# Nanobody mutations against a betaproteobacterial thioesterase domain

The target was a thioesterase domain-containing protein from Betaproteobacteria.

Target sequence: MSGKPSKRALAQLLGRSRFMRAYGFQLVSADDDSCTISMPFRRALERPGGTVNGPALMAAADCAMWMAIKRHIGIEHDAVTAELNTAFLNAARRETVYCTARILKLGKRMIYGTAECHDRRGKLFTHHSVTYARI

Starting nanobody, numbered sequentially: QVQLQESGGGLVQAGGSLRLSCAASGSPISDYMTTWYRQAPGKQREWVATMSRDGTGYYASSVEGRFTLSRDNAKNTVYLQMNSLKPEDTAVYYCNLFDPEKSYWGQGTQVTVSS

Predicted complex (target, then binder):
Amino acid sequence: MSGKPSKRALAQLLGRSRFMRAYGFQLVSADDDSCTISMPFRRALERPGGTVNGPALMAAADCAMWMAIKRHIGIEHDAVTAELNTAFLNAARRETVYCTARILKLGKRMIYGTAECHDRRGKLFTHHSVTYARI
Amino acid sequence: QVQLQESGGGLVQAGGSLRLSCAASGSPISDYMTTWYRQAPGKQREWVATMSRDGTGYYASSVEGRFTLSRDNAKNTVYLQMNSLKPEDTAVYYCNLFDPEKSYWGQGTQVTVSS
């Protein structure tokens, strides 16, 4: 019994995750090694200067990576963030952010990938390297 | 269905230059974000550069100022111009095309920089 979780199953998991609710994450797509989520603009996420705050972009990256991992290892198996590195490249200004995570190495204990926050056209706001530990 | 072919790798002396190509077929390459990754032996695959759909390039700090992305829509190809190459740039370089619905990978091209 090893089918990968459906997009619907992943979206349901995302929707019941209370601590992510403030961000409004929505699952946009999921394939074998990647997932894209969206984060709508909300005033609570705005920093002074009219841009989406850095921690929100990092939360999107962590969430996208978490979804990609769940797609790959199954919803019933767990992993936790061990490291997240962020390069801030451009401001996101009162706009929907998309975040795409890709698994690059799936180890027995450690899972490594990247995530990028971007606009619909691919203007890059951030790039992240992300490591999870299976538990 | 989109297919990718990387090319342009090879052996070059430190300080030299190479131009990698990521040629797509089956769909316009400009419909995708194009990302270059590299993987050295015994290391994790790392991000090198990303071209947005509008053609703007973004670079990892380790390569910024030395590597440049460009795109030729008539040839359906994204290029990575690599200048001032260093031994630590030695790796297999992979091209990835992505839109929110699909992701495609090439097979990789080897770059070896000798002193």
């Amino acid at each position: 019994m090893s089918g990968k979780p459906s997009k619907r199953a992943l979206a349901q998991l995302l929707g019941r995750s209370r601590f992510m609710r403030a961000y409004g994450f929505q699952l946009v797509s999921a394939d074998d090694d990647s997932c894209t989520i969206s984060m709508p603009f909300r005033r609570a996420l705005e920093r002074p200067g009219g841009t989406v705050n850095g921690p929100a972009l990092m939360a999107a990256a962590d969430c996208a990576m978490w979804m990609a991992i769940k797609r790959h290892i199954g919803i019933e198996h767990d992993a936790v963030t061990a490291e997240l590195n962020t390069a801030f490249l451009n401001a996101a200004r009162r706009e929907t952010v998309y975040c795409t995570a890709r698994i690059l190495k799936l180890g027995k204990r450690m899972i490594y990938g990247t995530a990028e926050c971007h606009d619909r056209r691919g203007k890059l706001f951030t790039h992240h390297s992300v490591t999870y530990a299976r538990i | 269905q989109v297919q990718l072919q990387e090319s342009g790798g090879g052996l070059v002396q430190a300080g030299g230059s190479l131009r990698l190509s990521c040629a797509a077929s089956g769909s316009p390459i400009s419909d995708y974000m194009t990302t270059w990754y590299r993987q050295a032996p015994g290391k994790q695959r790392e991000w090198v550069a990303t071209m947005s759909r509008d053609g703007t390039g973004y670079y990892a700090s380790s390569v910024e100022g030395r590597f440049t992305l460009s795109r030729d829509n008539a040839k359906n190809t994204v290029y990575l111009q690599m200048n001032s190459l260093k031994p630590e740039d030695t790796a297999v370089y992979y091209c990835n095309l992505f839109d929110p619905e699909k992701s495609y990978w090439g097979q990789g091209t080897q770059v070896t920089v000798s002193s």

All structures were computed, and every verdict on binding reflects a prediction for the interface rather than a measurement.

## Trial 1: R53L

R53L, in CDR2, was predicted to be neutral and was not kept. Arg53 had rested against the target's Arg121 and shared a main-chain hydrogen bond with it. Leucine could make that bond too, but the variant had no reliable modelled pose to confirm it.

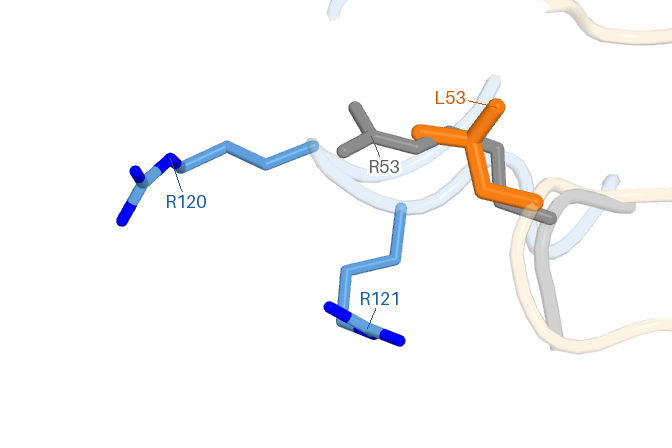
R53L near target Arg120 and Arg121, with the old side chain gray, the new one orange and target residues blue. Only one of the repeated predictions is pictured each time, with dashes for its possible hydrogen bonds; the text counts only contacts that most of the models share.

## Trial 2: T35K+N96E+F98Y

T35K+N96E+F98Y ranked worse than the working design. Thr35 had grazed the target's Glu116, while in CDR3 Asn96 had hydrogen-bonded to target Arg102 and Phe98 had leaned on Thr100 and Arg102. The new charges looked complementary, but the complex was too uncertain to explain the loss.

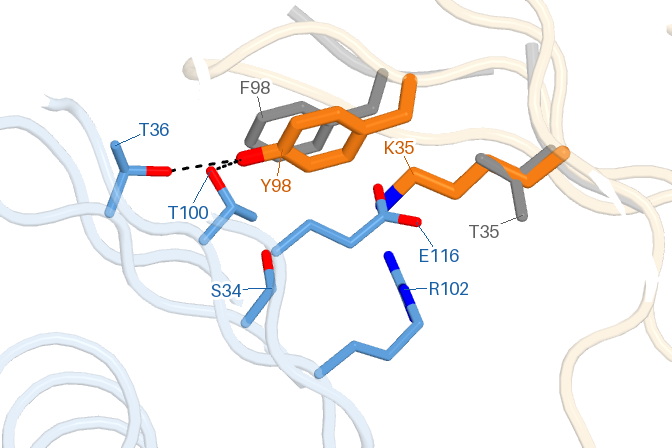
F98Y and T35K with target Thr100, Arg102 and Glu116.

## Trial 3: S103D

The predicted effect of S103D was negative. Ser103, in CDR3, had only brushed the target's Asp31 and Ser34. No dependable pose emerged, but a carboxylate beside Asp31 would plausibly be repelled.

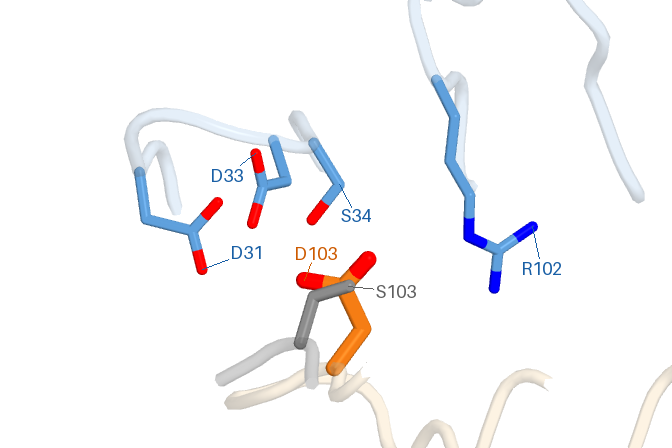
S103D beside target Asp31, Asp33 and Ser34.

## Trial 4: S52I

S52I underperformed in silico. Ser52, in CDR2, had sat against the target's Gly122, where a partner comes close to the backbone. Isoleucine may have been too bulky there, although its placement was unresolved.

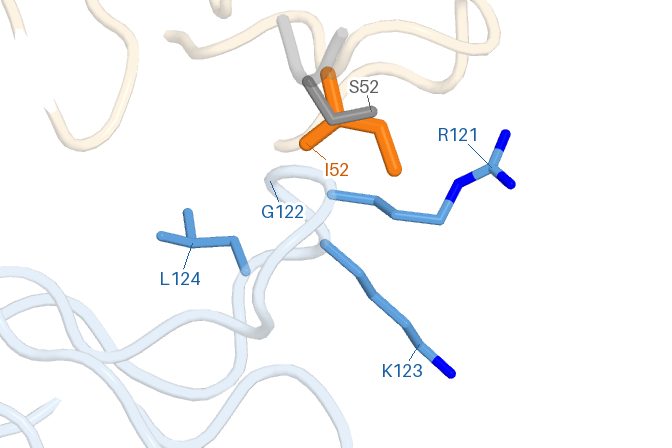
S52I and the target stretch from Arg121 to Leu124.

## Trial 5: Y58F+F98R+D99N

Y58F+F98R+D99N was expected to reduce affinity, and could not be placed convincingly. Tyr58, in CDR2, had touched the target's Leu89 and Leu124 and hydrogen-bonded to Asn90; Asp99 had no stable contact. Losing the tyrosine hydroxyl or bringing Arg98 near target Arg102 could each have contributed.

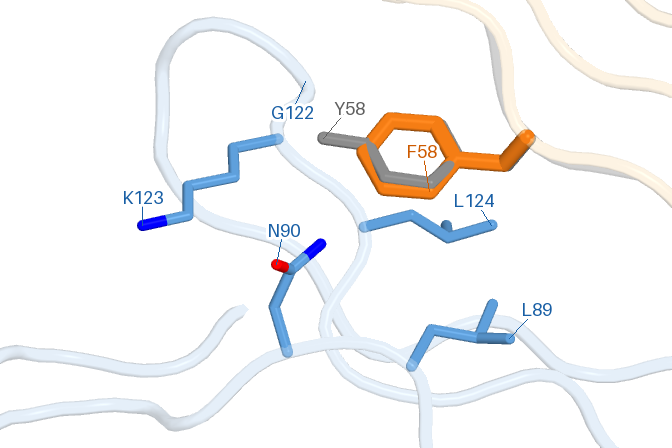
Y58F overlaid on the earlier pose, with target Leu89, Asn90 and Leu124.

## Trial 6: Y58M+N96L+F98L

Y58M+N96L+F98L was predicted to be deleterious. It removed two aromatic rings from the interface, along with the polar groups that had bonded to target Asn90 and Arg102. With the binding mode uncertain, no single mutation could be blamed.

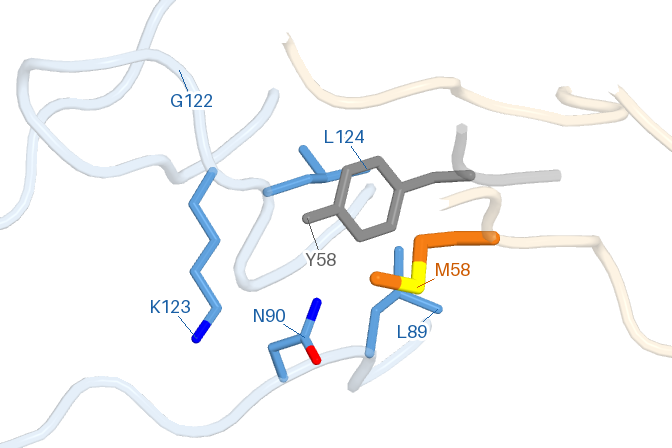
Y58M with target Leu89, Asn90 and Leu124.

## Trial 7: T50V+S52D+S103D

T50V+S52D+S103D ranked worse, with no trustworthy pose. Thr50, in CDR2, had hydrogen-bonded to the target's Glu116 and touched Leu124, and valine lacks the hydroxyl for that bond. Since S103D had also been unfavorable alone, the result said little about Asp52.

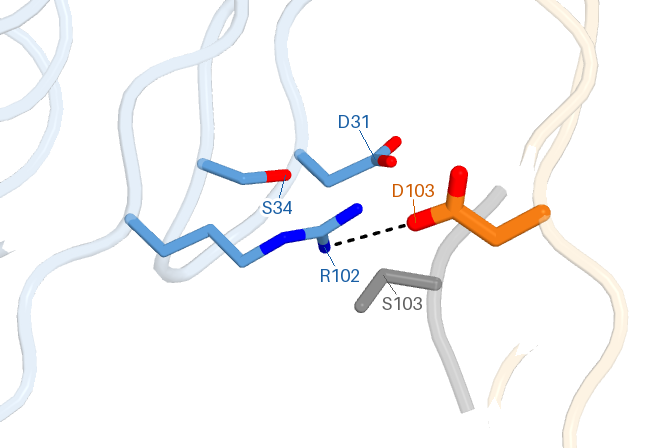
S103D with target Asp31, Ser34 and Arg102.

## Trial 8: P100G+K102R+S103R

For P100G+K102R+S103R, the predicted effect was negative. The backbone of Pro100 had hydrogen-bonded to the target's Ser29, and Lys102 and Ser103 had skimmed target Asp31. Glycine may have loosened CDR3 more than arginines near that acid could repay, but the ill-defined complex left this conjectural.

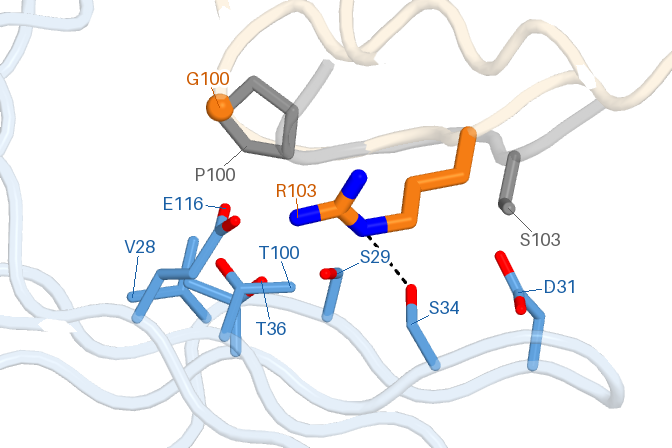
S103R and P100G with target Ser29, Asp31 and Ser34.

## Trial 9: T50N+S52Q+Y58L

T50N+S52Q+Y58L underperformed in silico and did not settle into a clear pose. It altered the CDR2 residues facing target Glu116, Gly122 and Leu124 together. Glutamine might have crowded Gly122, and leucine could not have reproduced the bond from Tyr58 to target Asn90.

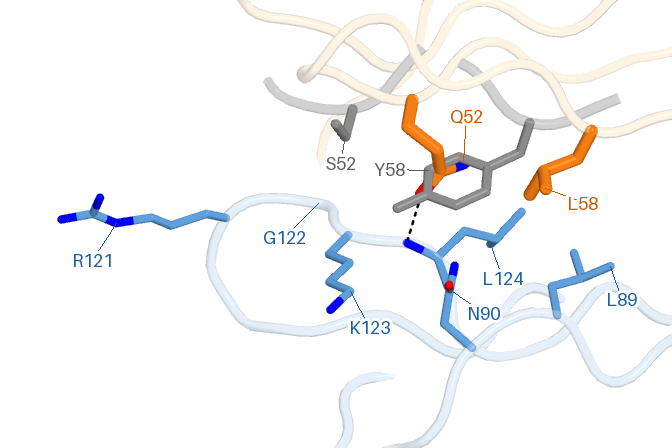
Y58L and S52Q with target Leu89, Asn90, Gly122 and Leu124.

## Trial 10: M33F+T50K+R53L

M33F+T50K+R53L was expected to enhance affinity greatly and became the working design. In CDR1, Phe33 kept methionine's contacts with the target's His118 and Gly122 and also reached Arg121. Lys50 formed a salt bridge with target Glu116, where threonine had offered a hydrogen bond, and bonded to the backbone of Gly122. Leu53 preserved the contact and main-chain bond with Arg121.

Elsewhere, framework Trp47 gained contact with target Leu89 and Leu124, while Tyr58 lost Leu89 and Asn90, and Tyr37 lost its bond to target Thr114. R53L had been neutral alone, so the ring and the charge pair were the likelier sources of the gain, though neither was isolated.

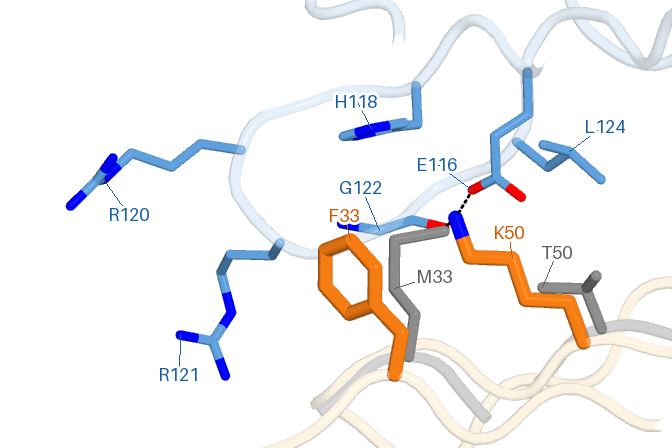
M33F and T50K with target Glu116, His118, Arg121 and Gly122.

## Trial 11: D54E

D54E was predicted to be beneficial and was carried forward. Asp54, in CDR2, had hardly reached the target's Arg121, whereas Glu54 lay against it and formed a salt bridge. The charge was unchanged, so the extra methylene probably supplied the reach needed for this loop residue.

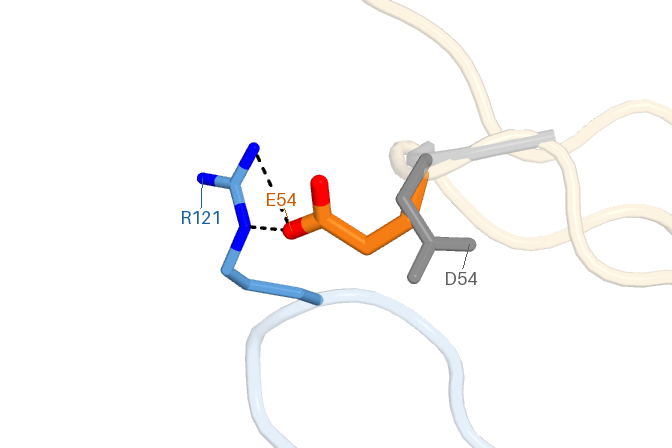
D54E and target Arg121.

## Trial 12: S52W

S52W ranked far worse than the working design and had no credible pose. An indole was probably much too large for the space serine had occupied against target Gly122, in keeping with the isoleucine result.

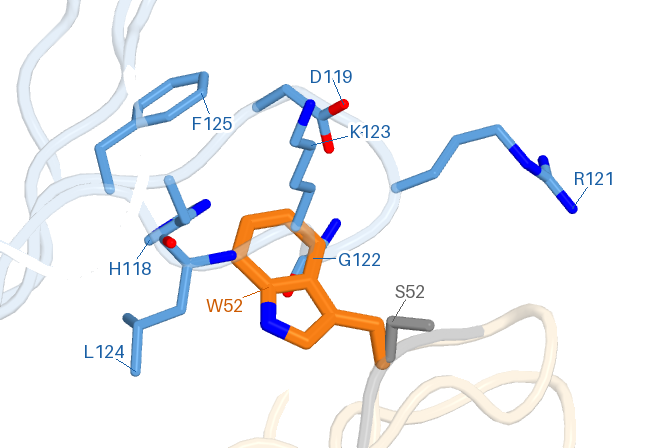
S52W overlaid on the earlier pose, with target His118 and Arg121 to Phe125.

## Trial 13: K50T+L53R+F98R

The predicted effect of K50T+L53R+F98R was strongly negative. Reverting Lys50 removed the amine that paired with target Glu116, while the arginines added positive charge at positions facing target Arg121 and Arg102. The variant's geometry was uncertain, and these possible costs could not be separated.

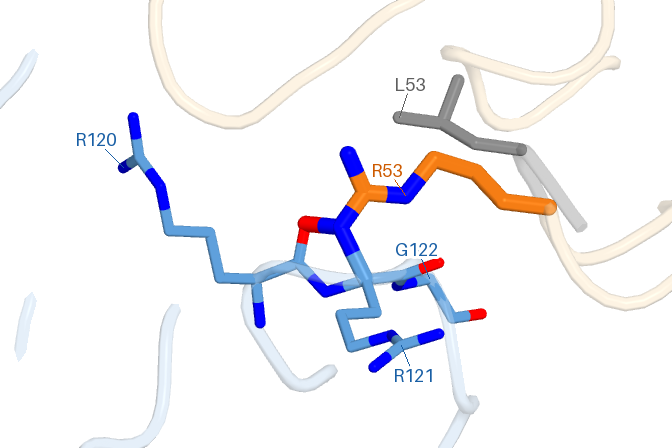
L53R with target Arg120, Arg121 and Gly122.

## Trial 14: T34V+S52D+S103T

T34V+S52D+S103T outperformed the working design in silico and replaced it. Position 34, in CDR1, made no lasting target contact before or after, and Asp52 sat against target Gly122 as serine had. Ser103 had by then acquired a backbone hydrogen bond to target Asp31; Thr103 kept it and added a further bond to that residue.

Glu54 lost its close packing with target Arg121 but kept the salt bridge, and Phe98 lost contact with target Arg102. The added bond was a plausible contributor, but no variant isolated it.

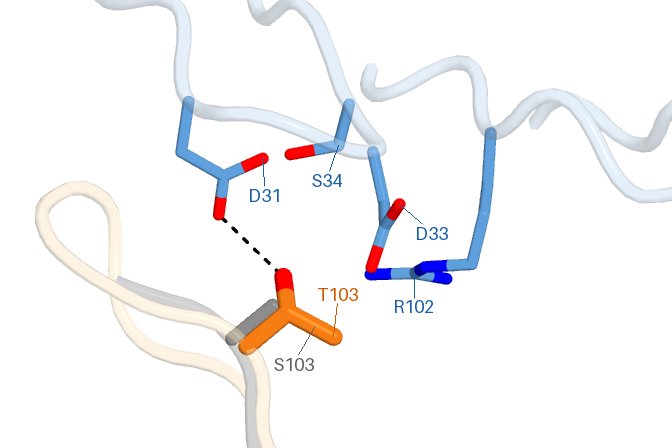
S103T with target Asp31, Asp33 and Ser34.

## Trial 15: D52Y+L53M+Y58L

D52Y+L53M+Y58L was predicted to be strongly deleterious, and its placement was unreliable. Leu53 had lain against the target's Arg121, and Tyr58 against Lys123 and Leu124. A ring at position 52 may have crowded target Gly122, while leucine at 58 offered less surface.

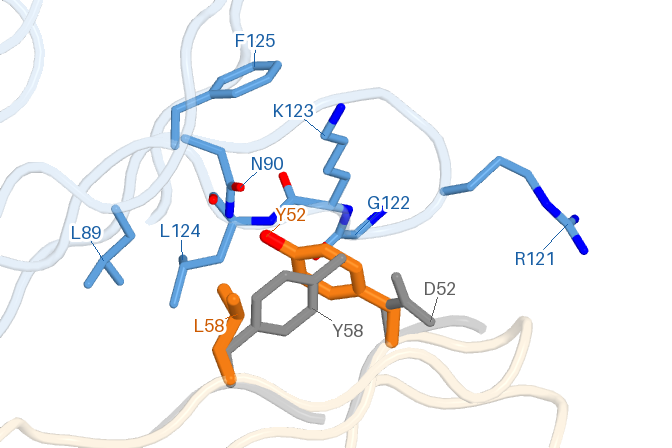
D52Y and Y58L overlaid on the earlier pose, with target Gly122, Lys123 and Leu124.

## Trial 16: D52Y+Y58L+K102F

D52Y+Y58L+K102F also ranked far worse, again without a well-defined complex. Lys102 had made only glancing contact with target Asp31. The mutations shared with the previous trial were the likelier cause, and the tryptophan result cast particular suspicion on Tyr52.

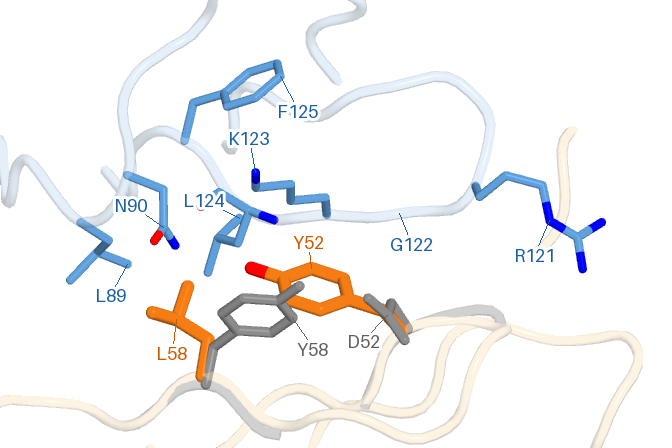
Y58L and D52Y overlaid on the earlier pose, with target Gly122, Lys123 and Leu124.

## The final design

The best design came from trial 14 and carried M33F+T34V+T50K+S52D+R53L+D54E+S103T. It ranked far better than the start, with a confidently predicted interface.

Final sequence: QVQLQESGGGLVQAGGSLRLSCAASGSPISDYFVTWYRQAPGKQREWVAKMDLEGTGYYASSVEGRFTLSRDNAKNTVYLQMNSLKPEDTAVYYCNLFDPEKTYWGQGTQVTVSS

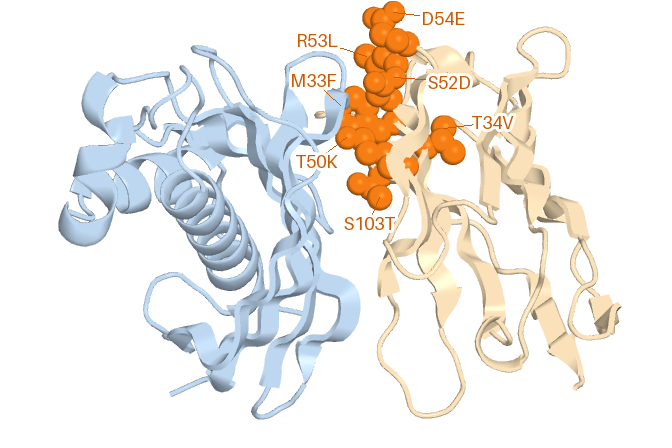
The final complex, with the target pale blue, the nanobody pale orange and side chains that differ from the start as orange spheres.

## What this target wants

The predictions favored a close fit to the target's Glu116 to Leu124 segment: Phe33 against His118, Lys50 paired with Glu116, Leu53 bonded through its backbone to Arg121, and an acid at 54 long enough to reach that arginine. Position 52 suited a short serine or aspartate, and Thr103 offered hydrogen bonds to target Asp31. Of the retained mutations, only D54E was shown to help on its own.

Unchanged residues carried the rest. Framework Tyr37, Gln44, Arg45, Trp47 and Trp105 covered the target's strands around Arg102, Leu104, Tyr112 and His127. Tyr58 met target Leu124, Phe98 met Thr100, and Pro100 bonded to Ser29.

The predictions disfavored bulk at 52 and aspartate at 103. Every variant replacing Tyr58 or Phe98 also ranked worse, though always alongside other mutations, so keeping those rings was the cautious choice.